# A minibinder for a bacterial M67 metallopeptidase

The target is a bacterial metallopeptidase of the M67 family, possibly a single domain of it. Its site combines helices and loops, with both nonpolar and charged side chains.

Target sequence: MSRATIRRASLDAIVAHAEREFPHECCGFIIGNDSSEEVRPIANIQDRKHAEDPAAFPRDARTAFLMEPKEHLAVLNEIDRRQLALRIVYHSHPDHEAYFSETDRAQACSFDPSEPDYPDTAYVVLSIRAARFVRAAAFVWDPTAREFVESPLEVE

Starting binder, 65 residues: NKEIEIGLELLKDQQKKSPAYALIYDALEKALKGEATEEESTIVAVLIVIFRRFLKKKGIKKYLQ

Backbone model:
């Protein structure tokens, strides 16, 4: 089982992102390779989708996120073009614990609920309470158990 | 295109299990009918990129021919 790692600068950046967006969930990617790590924040469009169609999207951005599709696509294309790895997918839980919910799992598995979109990527959840960072938790896919399991998040 | 049709087949029983799957299925279906909005077309493009990575990981070459 791979251990999740993050550089201090990247952690500081995603914490700042999560605190700025409080009380809304934030989201994004961390991309890189052995020699680089780069944060790619992505706009959360959940409030807009909720306002447009509350029956289809009953949650707002306080308890859910949905990545802006053009920004999402641009990062995936950048990863391919630069031959980078998608190291982390992150999002925040304003005023809640850093846990990996059934909704988070469903969003990680677009085509098969038992196969993640990014099986080698760590999913990092940030707990923000009263606009202040509390803790981060990492979740990695265990292909034998077919489950996301919490992993220590090591800061480098 | 062919990737959209394969995606719909994989998802046809999943769309009722969560809003995420329903959104994905609806976007793919509208794209086949030529009825997708710009945003829905972008969602489909994201899904195609993810789907190609999914197929590579599983070694299912017949879908890539």
């Amino acid at each position: 089982m791979s251990r999740a790692t993050i550089r201090r600068a990247s952690l500081d950046a995603i914490v700042a992102h999560a605190e700025r967006e409080f009380p809304h969930e934030c989201c994004g990617f961390i991309i890189g390779n052995d020699s680089s790590e780069e944060v790619r924040p992505i706009a959360n469009i959940q409030d807009r989708k909720h306002a447009e169609d509350p029956a289809a999207f009953p949650r707002d951005a306080r308890t859910a996120f949905l990545m802006e599709p053009k920004e999402h696509l641009a990062v995936l294309n950048e990863i391919d073009r630069r031959q980078l790895a998608l190291r982390i997918v992150y999002h925040s839980h304003p005023d809640h614990e850093a846990y990996f919910s059934e909704t988070d799992r469903a969003q990680a598995c677009s085509f098969d609920p038992s196969e993640p979109d990014y099986p080698d990527t760590a999913y990092v959840v940030l707990s923000i309470r009263a606009a202040r960072f509390v803790r981060a938790a990492a979740f990695v896919w265990d292909p034998t158990a077919r489950e996301f399991v919490e992993s220590p998040l090591e800061v480098e | 295109n062919k990737e959209i049709e394969i995606g719909l087949e994989l998802l046809k029983d999943q769309q009722k299990k969560s809003p995420a799957y329903a959104l994905i299925y609806d976007a793919l279906e509208k794209a086949l009918k030529g009825e997708a909005t710009e945003e829905e077309s972008t969602i489909v493009a994201v899904l195609i990129v993810i789907f190609r990575r999914f197929l590579k990981k599983k070694g299912i070459k017949k879908y890539l021919q």

All structures and outcomes here are computed, so every statement about binding is a prediction, not a measurement. Each mutant is made from the running best and compared with it, and only mutants expected to help are carried forward. Residues are the binder's unless marked as the target's.

## The helices and their neighboring loops

Problem: What does p.Leu23Trp + p.Thr42Val + p.Val46His do to the starting design?

Solution: Little difference is expected. Trp23 reaches more of the target, Val42 keeps threonine's neighbors, and His46 hydrogen-bonds to target His72. Glu39, however, loses its salt bridge to target Lys49.

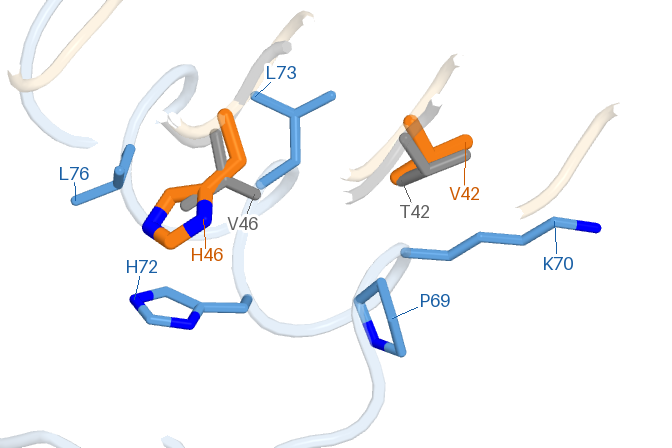
Changes p.Thr42Val + p.Val46His, old side chains gray and new ones orange, beside target Pro69, His72 and Leu73 in blue. The close-ups each come from a single predicted structure, whose polar contacts are dashed; some don't hold up in repeat predictions, and the text doesn't count them.

Problem: How does p.Ile24Tyr fare?

Solution: It is expected to help and becomes the running best. Ile24 rests against target Ser110, which tyrosine only grazes, so direct contacts do not explain the gain. The effect may be indirect, since Leu10 now meets target Phe111 and Gln14 hydrogen-bonds to the backbone of target Cys109.

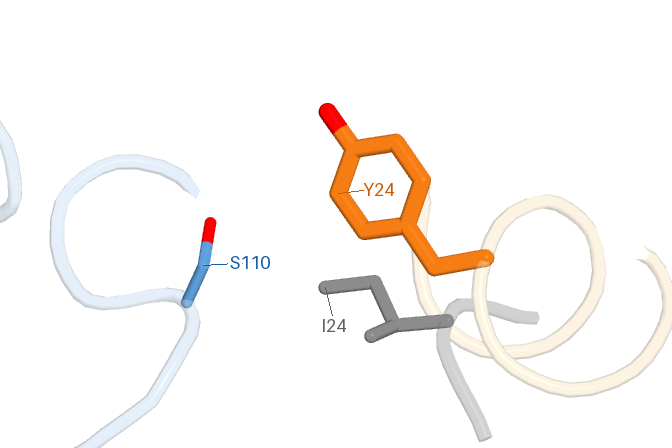
Change p.Ile24Tyr beside target Ser110.

Problem: What follows from p.Leu10Val + p.Lys62Leu?

Solution: Predicted binding stays about level. The smaller Val10 still reaches target Phe111. Leu62 gives up lysine's salt bridges to target Asp112 and Glu115, suggesting that these are dispensable.

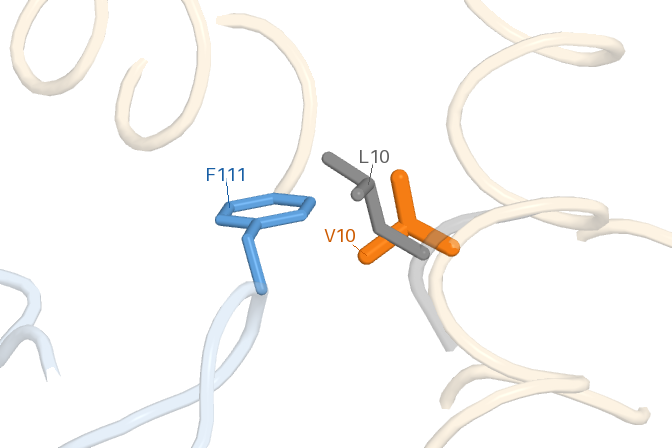
Change p.Leu10Val beside target Phe111.

Problem: What about p.Ala22Val + p.Phe51Leu + p.Lys57Arg?

Solution: This mutant is expected to help, and all three changes are kept. Val22 stays on target Phe57, and Leu51 on target Phe111. Arg57 trades a salt bridge with target Asp120 for one with target Glu115, and hydrogen-bonds to the backbone of target Pro116. Arginine's broad charged group may suit this acidic loop, but its contribution is not isolated.

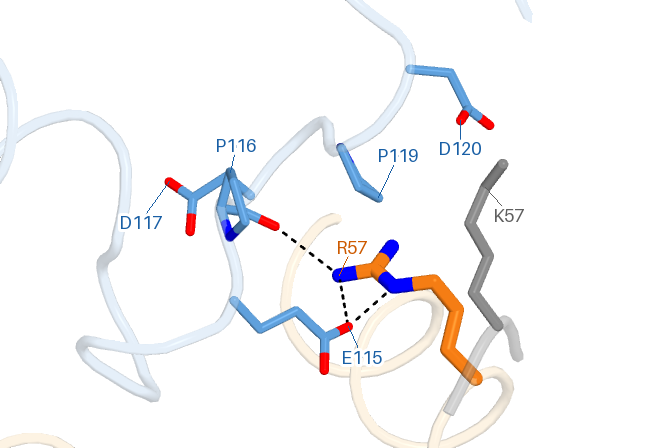
Change p.Lys57Arg with target Glu115, Pro116 and Asp120.

Problem: Does the reversal p.Val22Ala matter?

Solution: It is expected to be roughly neutral, so Val22 stays. Alanine also touches target Phe57 and regains target Ala56. The preceding gain therefore probably comes from Leu51, Arg57 or both.

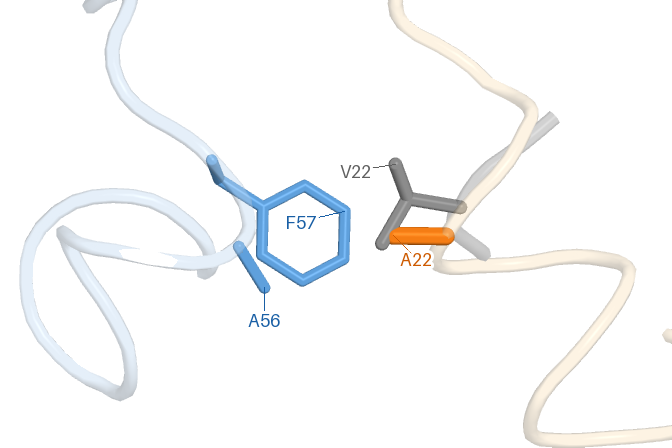
Change p.Val22Ala with target Ala56 and Phe57.

Problem: How does p.Gln14Arg + p.Thr42Val compare?

Solution: The prediction hardly moves. Where Gln14 now only skims the loop, arginine hydrogen-bonds to the backbone of target Cys109 and Ser110. Val42 packs like the similarly shaped threonine. The cost of taking arginine out of water may offset its new bonds.

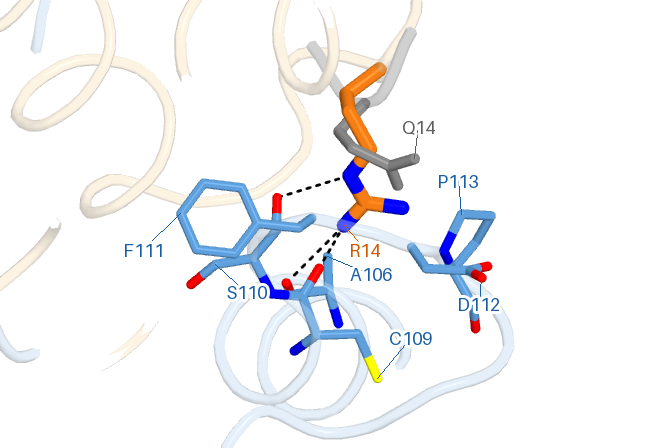
Change p.Gln14Arg with target Cys109, Ser110 and Pro113.

## Helix 3 and the surrounding positions

Problem: What is the effect of p.Thr42Trp + p.Leu51Lys + p.Arg53Tyr?

Solution: The combination is expected to hurt. Trp42 adds bulk without new partners, Lys51 puts a charge against target Phe111, and Tyr53 forfeits a salt bridge to target Asp80. Any of these could be responsible.

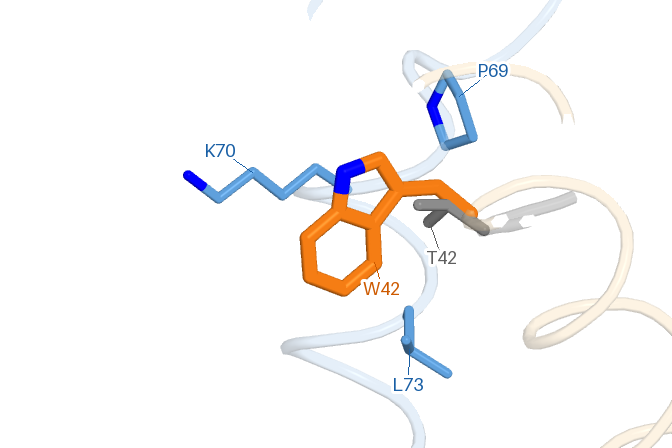
Change p.Thr42Trp with target Pro69, Lys70 and Leu73.

Problem: What does p.Leu32Lys do?

Solution: Essentially no effect is expected. Neither side chain makes lasting contact with the target from this spot on helix 2.

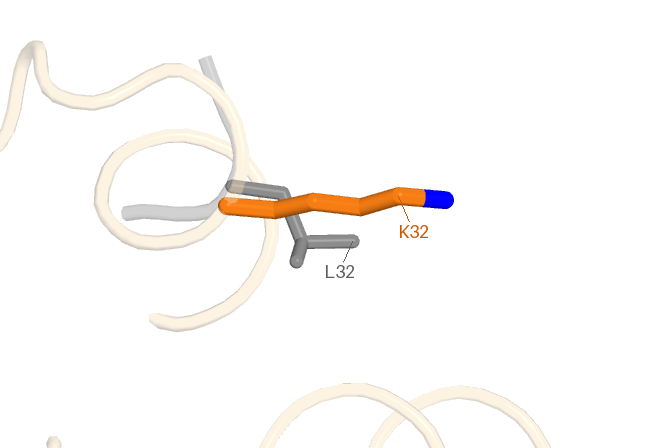
Change p.Leu32Lys, with no target residue near enough to draw.

Problem: How does p.Val22Ser + p.Phe54Lys + p.Arg57Lys fare?

Solution: Expected binding is much the same. Ser22 lets go of target Phe57, and Lys57 pairs with target Asp120. Lys54 takes over arginine's links to target Glu115 and Pro116, which may compensate.

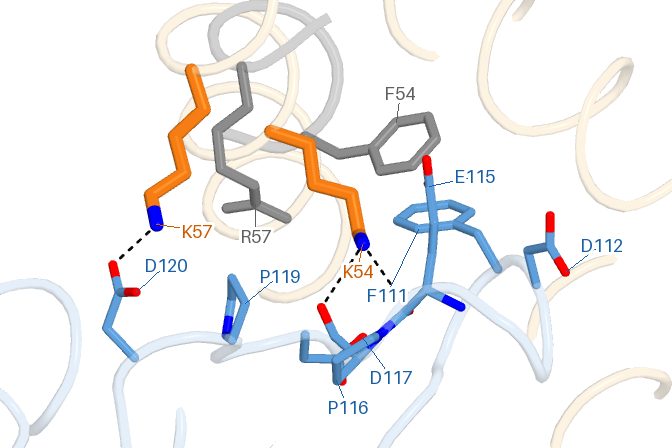
Changes p.Phe54Lys + p.Arg57Lys with target Phe111, Glu115, Pro116 and Asp120.

Problem: What follows from p.Leu11Arg + p.Ile43Trp + p.Val46Met?

Solution: This mutant is expected to hurt badly. Arg11 gains a hydrogen bond to the backbone of target Ser110 but brings charge to target Phe111. Trp43 spreads from target Pro69 onto target Ile45 and Leu66, while Met46 keeps valine's partners. Buried charge or crowding is plausible, though no single change can be blamed.

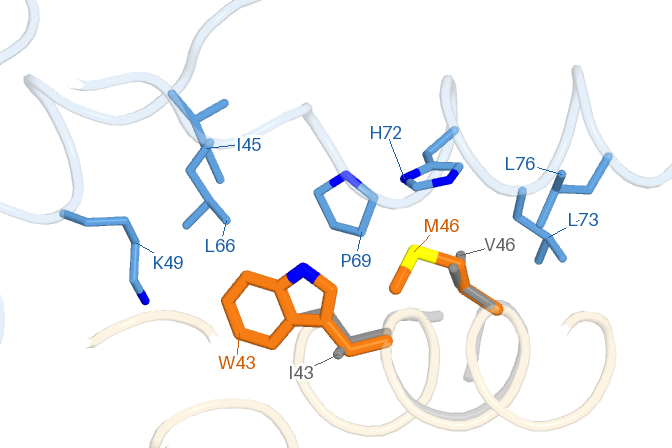
Changes p.Ile43Trp + p.Val46Met with target Ile45, Leu66, Pro69, His72 and Leu73.

Problem: What about p.Ser18Asn + p.Phe54Lys + p.Arg57Lys?

Solution: The predicted result is a near tie. Asn18, in a loop, loosens contact with target Ala106 and Gln107. Lys54 leaves target Phe111, but the two lysines again pair with target Glu115 and Asp120, perhaps balancing the lost packing.

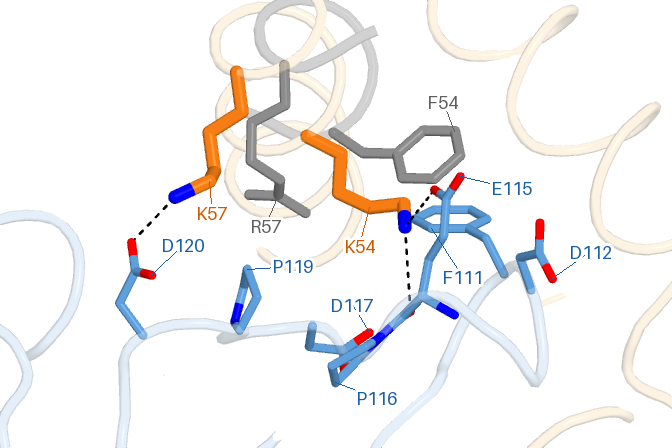
Changes p.Phe54Lys + p.Arg57Lys with target Phe111, Glu115 and Asp120.

## The start of helix 2 and the interface rim

Problem: How does p.Ser18Asn + p.Val22Gly + p.Leu23Tyr compare?

Solution: No clear shift is expected. Asn18 retains only target Ala106, and Gly22, lacking a side chain, loses target Phe57. The larger Tyr23 keeps leucine's partners and adds target Leu66.

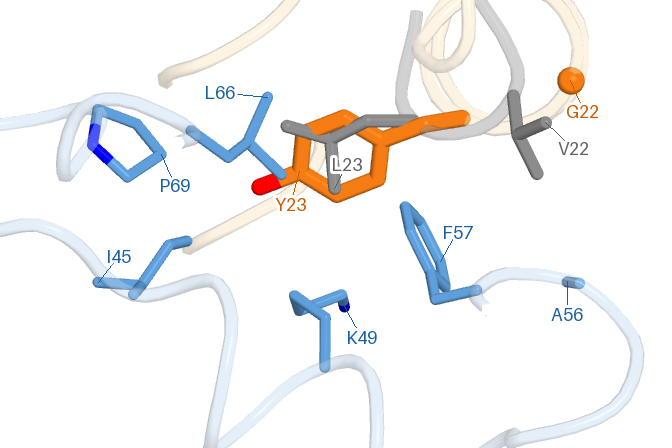
Changes p.Val22Gly + p.Leu23Tyr with target Lys49, Phe57 and Leu66.

Problem: Does p.Pro19Lys matter?

Solution: It is expected to hurt. Proline lies against target Leu66, whereas lysine sits by the positively charged target Arg59. Repulsion is a likely cause, and the backbone of Ala20 also loses its hydrogen bond to target Gln107.

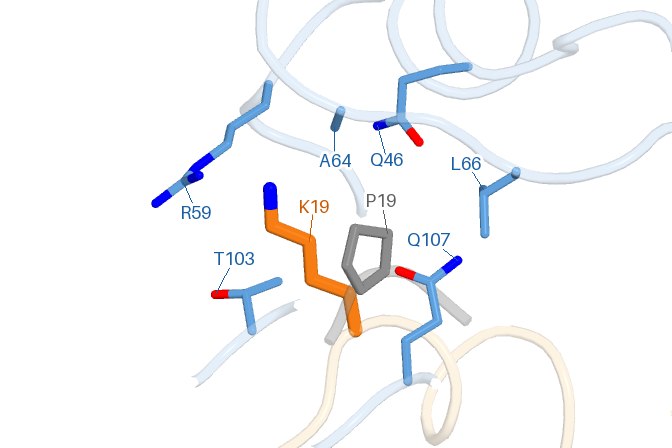
Change p.Pro19Lys with target Arg59, Leu66 and Gln107.

Problem: What does p.Gln14Ser + p.Phe54Ile do?

Solution: Modelled binding remains similar. Position 14 makes only glancing contact either way. Ile54 loses target Asp112 but still meets target Phe111 and Glu115, so an aromatic ring seems unnecessary here.

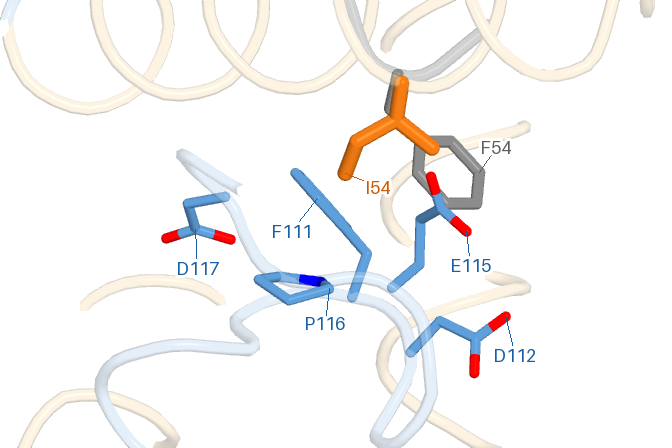
Change p.Phe54Ile with target Phe111, Asp112 and Glu115.

Problem: What is the effect of p.Ala20Gln + p.Thr42Val?

Solution: The pair is expected to be about neutral. Gln20 adds hydrogen bonds to target Gln107 and Ser110, and Val42 again preserves the packing. The new bonds may simply replace bonds to water.

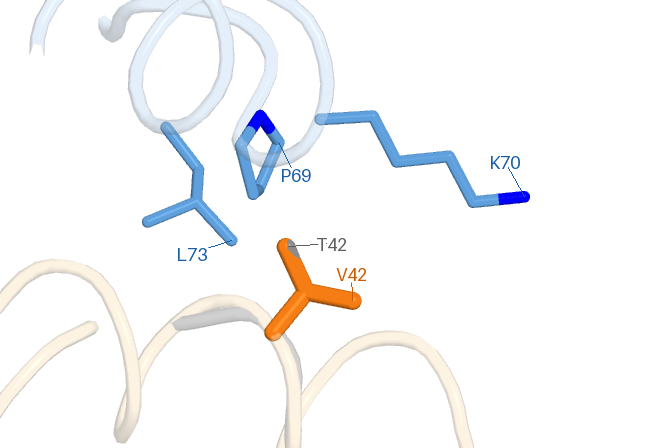
Change p.Thr42Val with target Pro69, Lys70 and Leu73.

Problem: How does p.Tyr21Leu + p.Leu32Lys fare?

Solution: Expected to help, this mutant becomes the running best. Tyr21 has no stable partner by this stage, whereas leucine settles against target Ala106 and Ser110. Lys32 stays off the interface and makes little difference alone, so the gain probably reflects leucine's fit against these small residues.

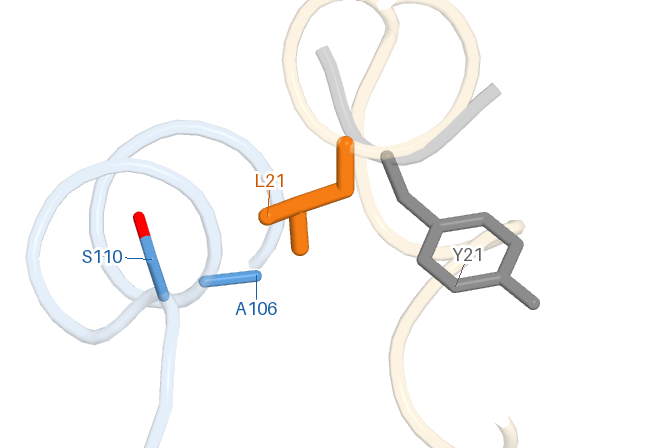
Change p.Tyr21Leu with target Ala106 and Ser110.

Problem: What follows from p.Pro19Tyr + p.Val22Trp?

Solution: Predicted binding barely shifts. Tyr19 covers more surface and hydrogen-bonds to the backbone of target Arg59, while Trp22 adds target Ala56. Leu23 loses target Lys49 and Phe57, so the large rings may merely redistribute contact.

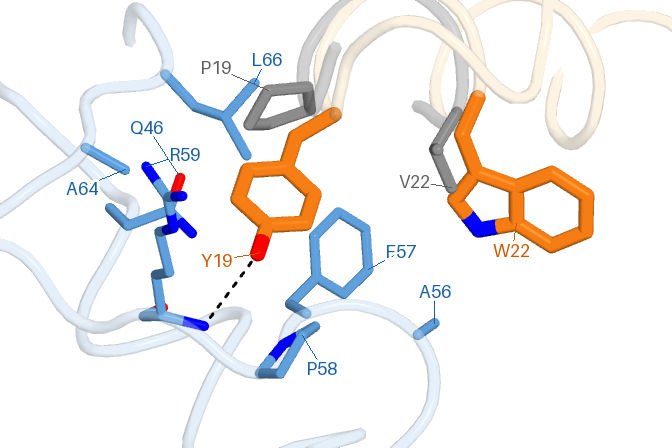
Changes p.Pro19Tyr + p.Val22Trp with target Ala56, Phe57, Arg59 and Leu66.

Problem: What about p.Leu21Asp + p.Ala45Phe?

Solution: Together they are expected to hurt. Asp21 nearly loses touch with target Ala106 and Ser110, while Phe45 meets only target Leu73, as alanine does. Lost nonpolar packing at position 21 would fit the earlier result, but crowding at 45 may contribute.

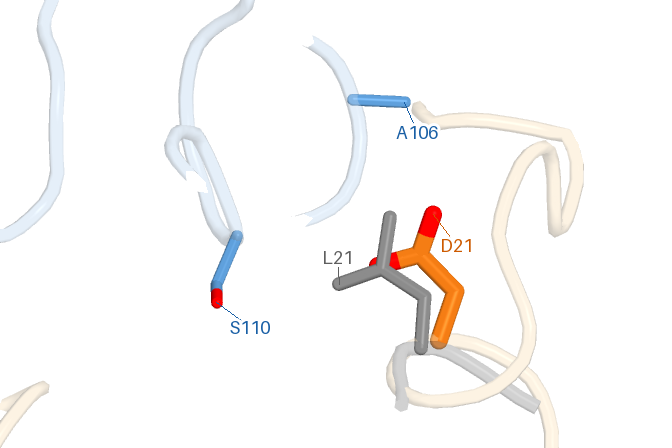
Change p.Leu21Asp with target Ala106 and Ser110.

Problem: How does p.Ala20Asp compare?

Solution: Little effect is expected. Aspartate leans on target Gln107 just as alanine does, suggesting that this position tolerates charge.

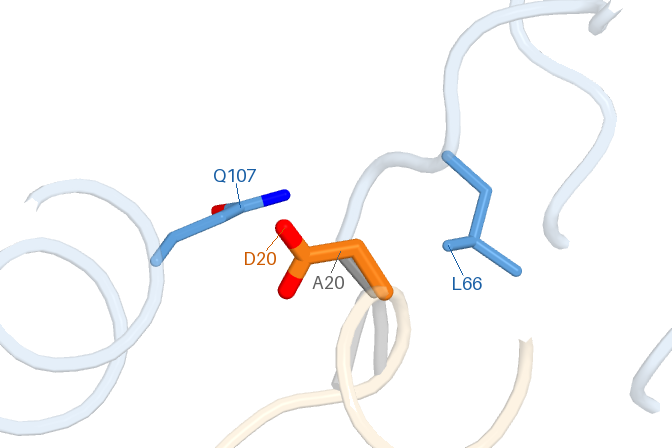
Change p.Ala20Asp with target Leu66 and Gln107.

## The whole interface

The overall best carries p.Tyr21Leu + p.Ala22Val + p.Ile24Tyr + p.Leu32Lys + p.Phe51Leu + p.Lys57Arg. It is predicted to bind far better than the start, and its interface is modelled with confidence.

Final sequence: NKEIEIGLELLKDQQKKSPALVLYYDALEKAKKGEATEEESTIVAVLIVILRRFLKRKGIKKYLQ

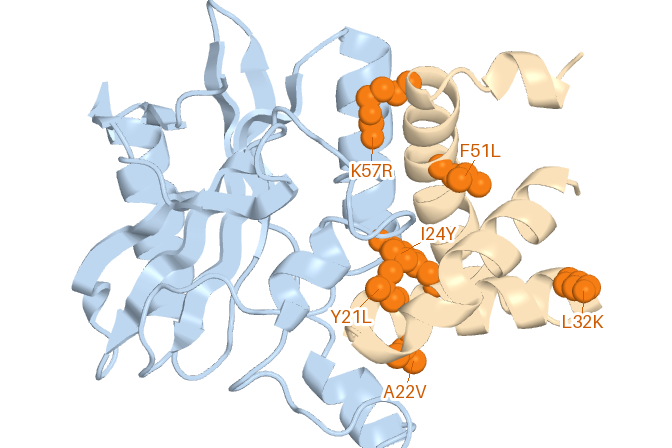
The final complex, with the target pale blue, the binder pale orange and side chains that differ from the start as orange spheres.

The predictions favor nonpolar cover for target Phe111, supplied by Leu10, Leu11, Leu47, Ile50, Leu51 and Phe54. Modest side chains at binder positions 42, 43, 45, 46 and 49 line the target helix from Pro69 to Leu76, while Pro19, Val22 and Leu23 gather around target Phe57. Leucine is favored at 21, as is tyrosine at 24, apparently indirectly.

At the edges, the favored design pairs opposite charges: Glu38 and Glu39 face target Lys70, Arg48 and Lys49, while Arg57 and Lys58 face target Glu115. Binder positions 14, 20, 22 and 54 accept varied side chains, and extra hydrogen bonds there bring no clear predicted gain.

The predictions argue against lysine at 19. Less certainly, because these changes come in groups, they disfavor charge at 11, 21 or 51, large rings at 42, 43 or 45, methionine at 46, and the loss of Arg53.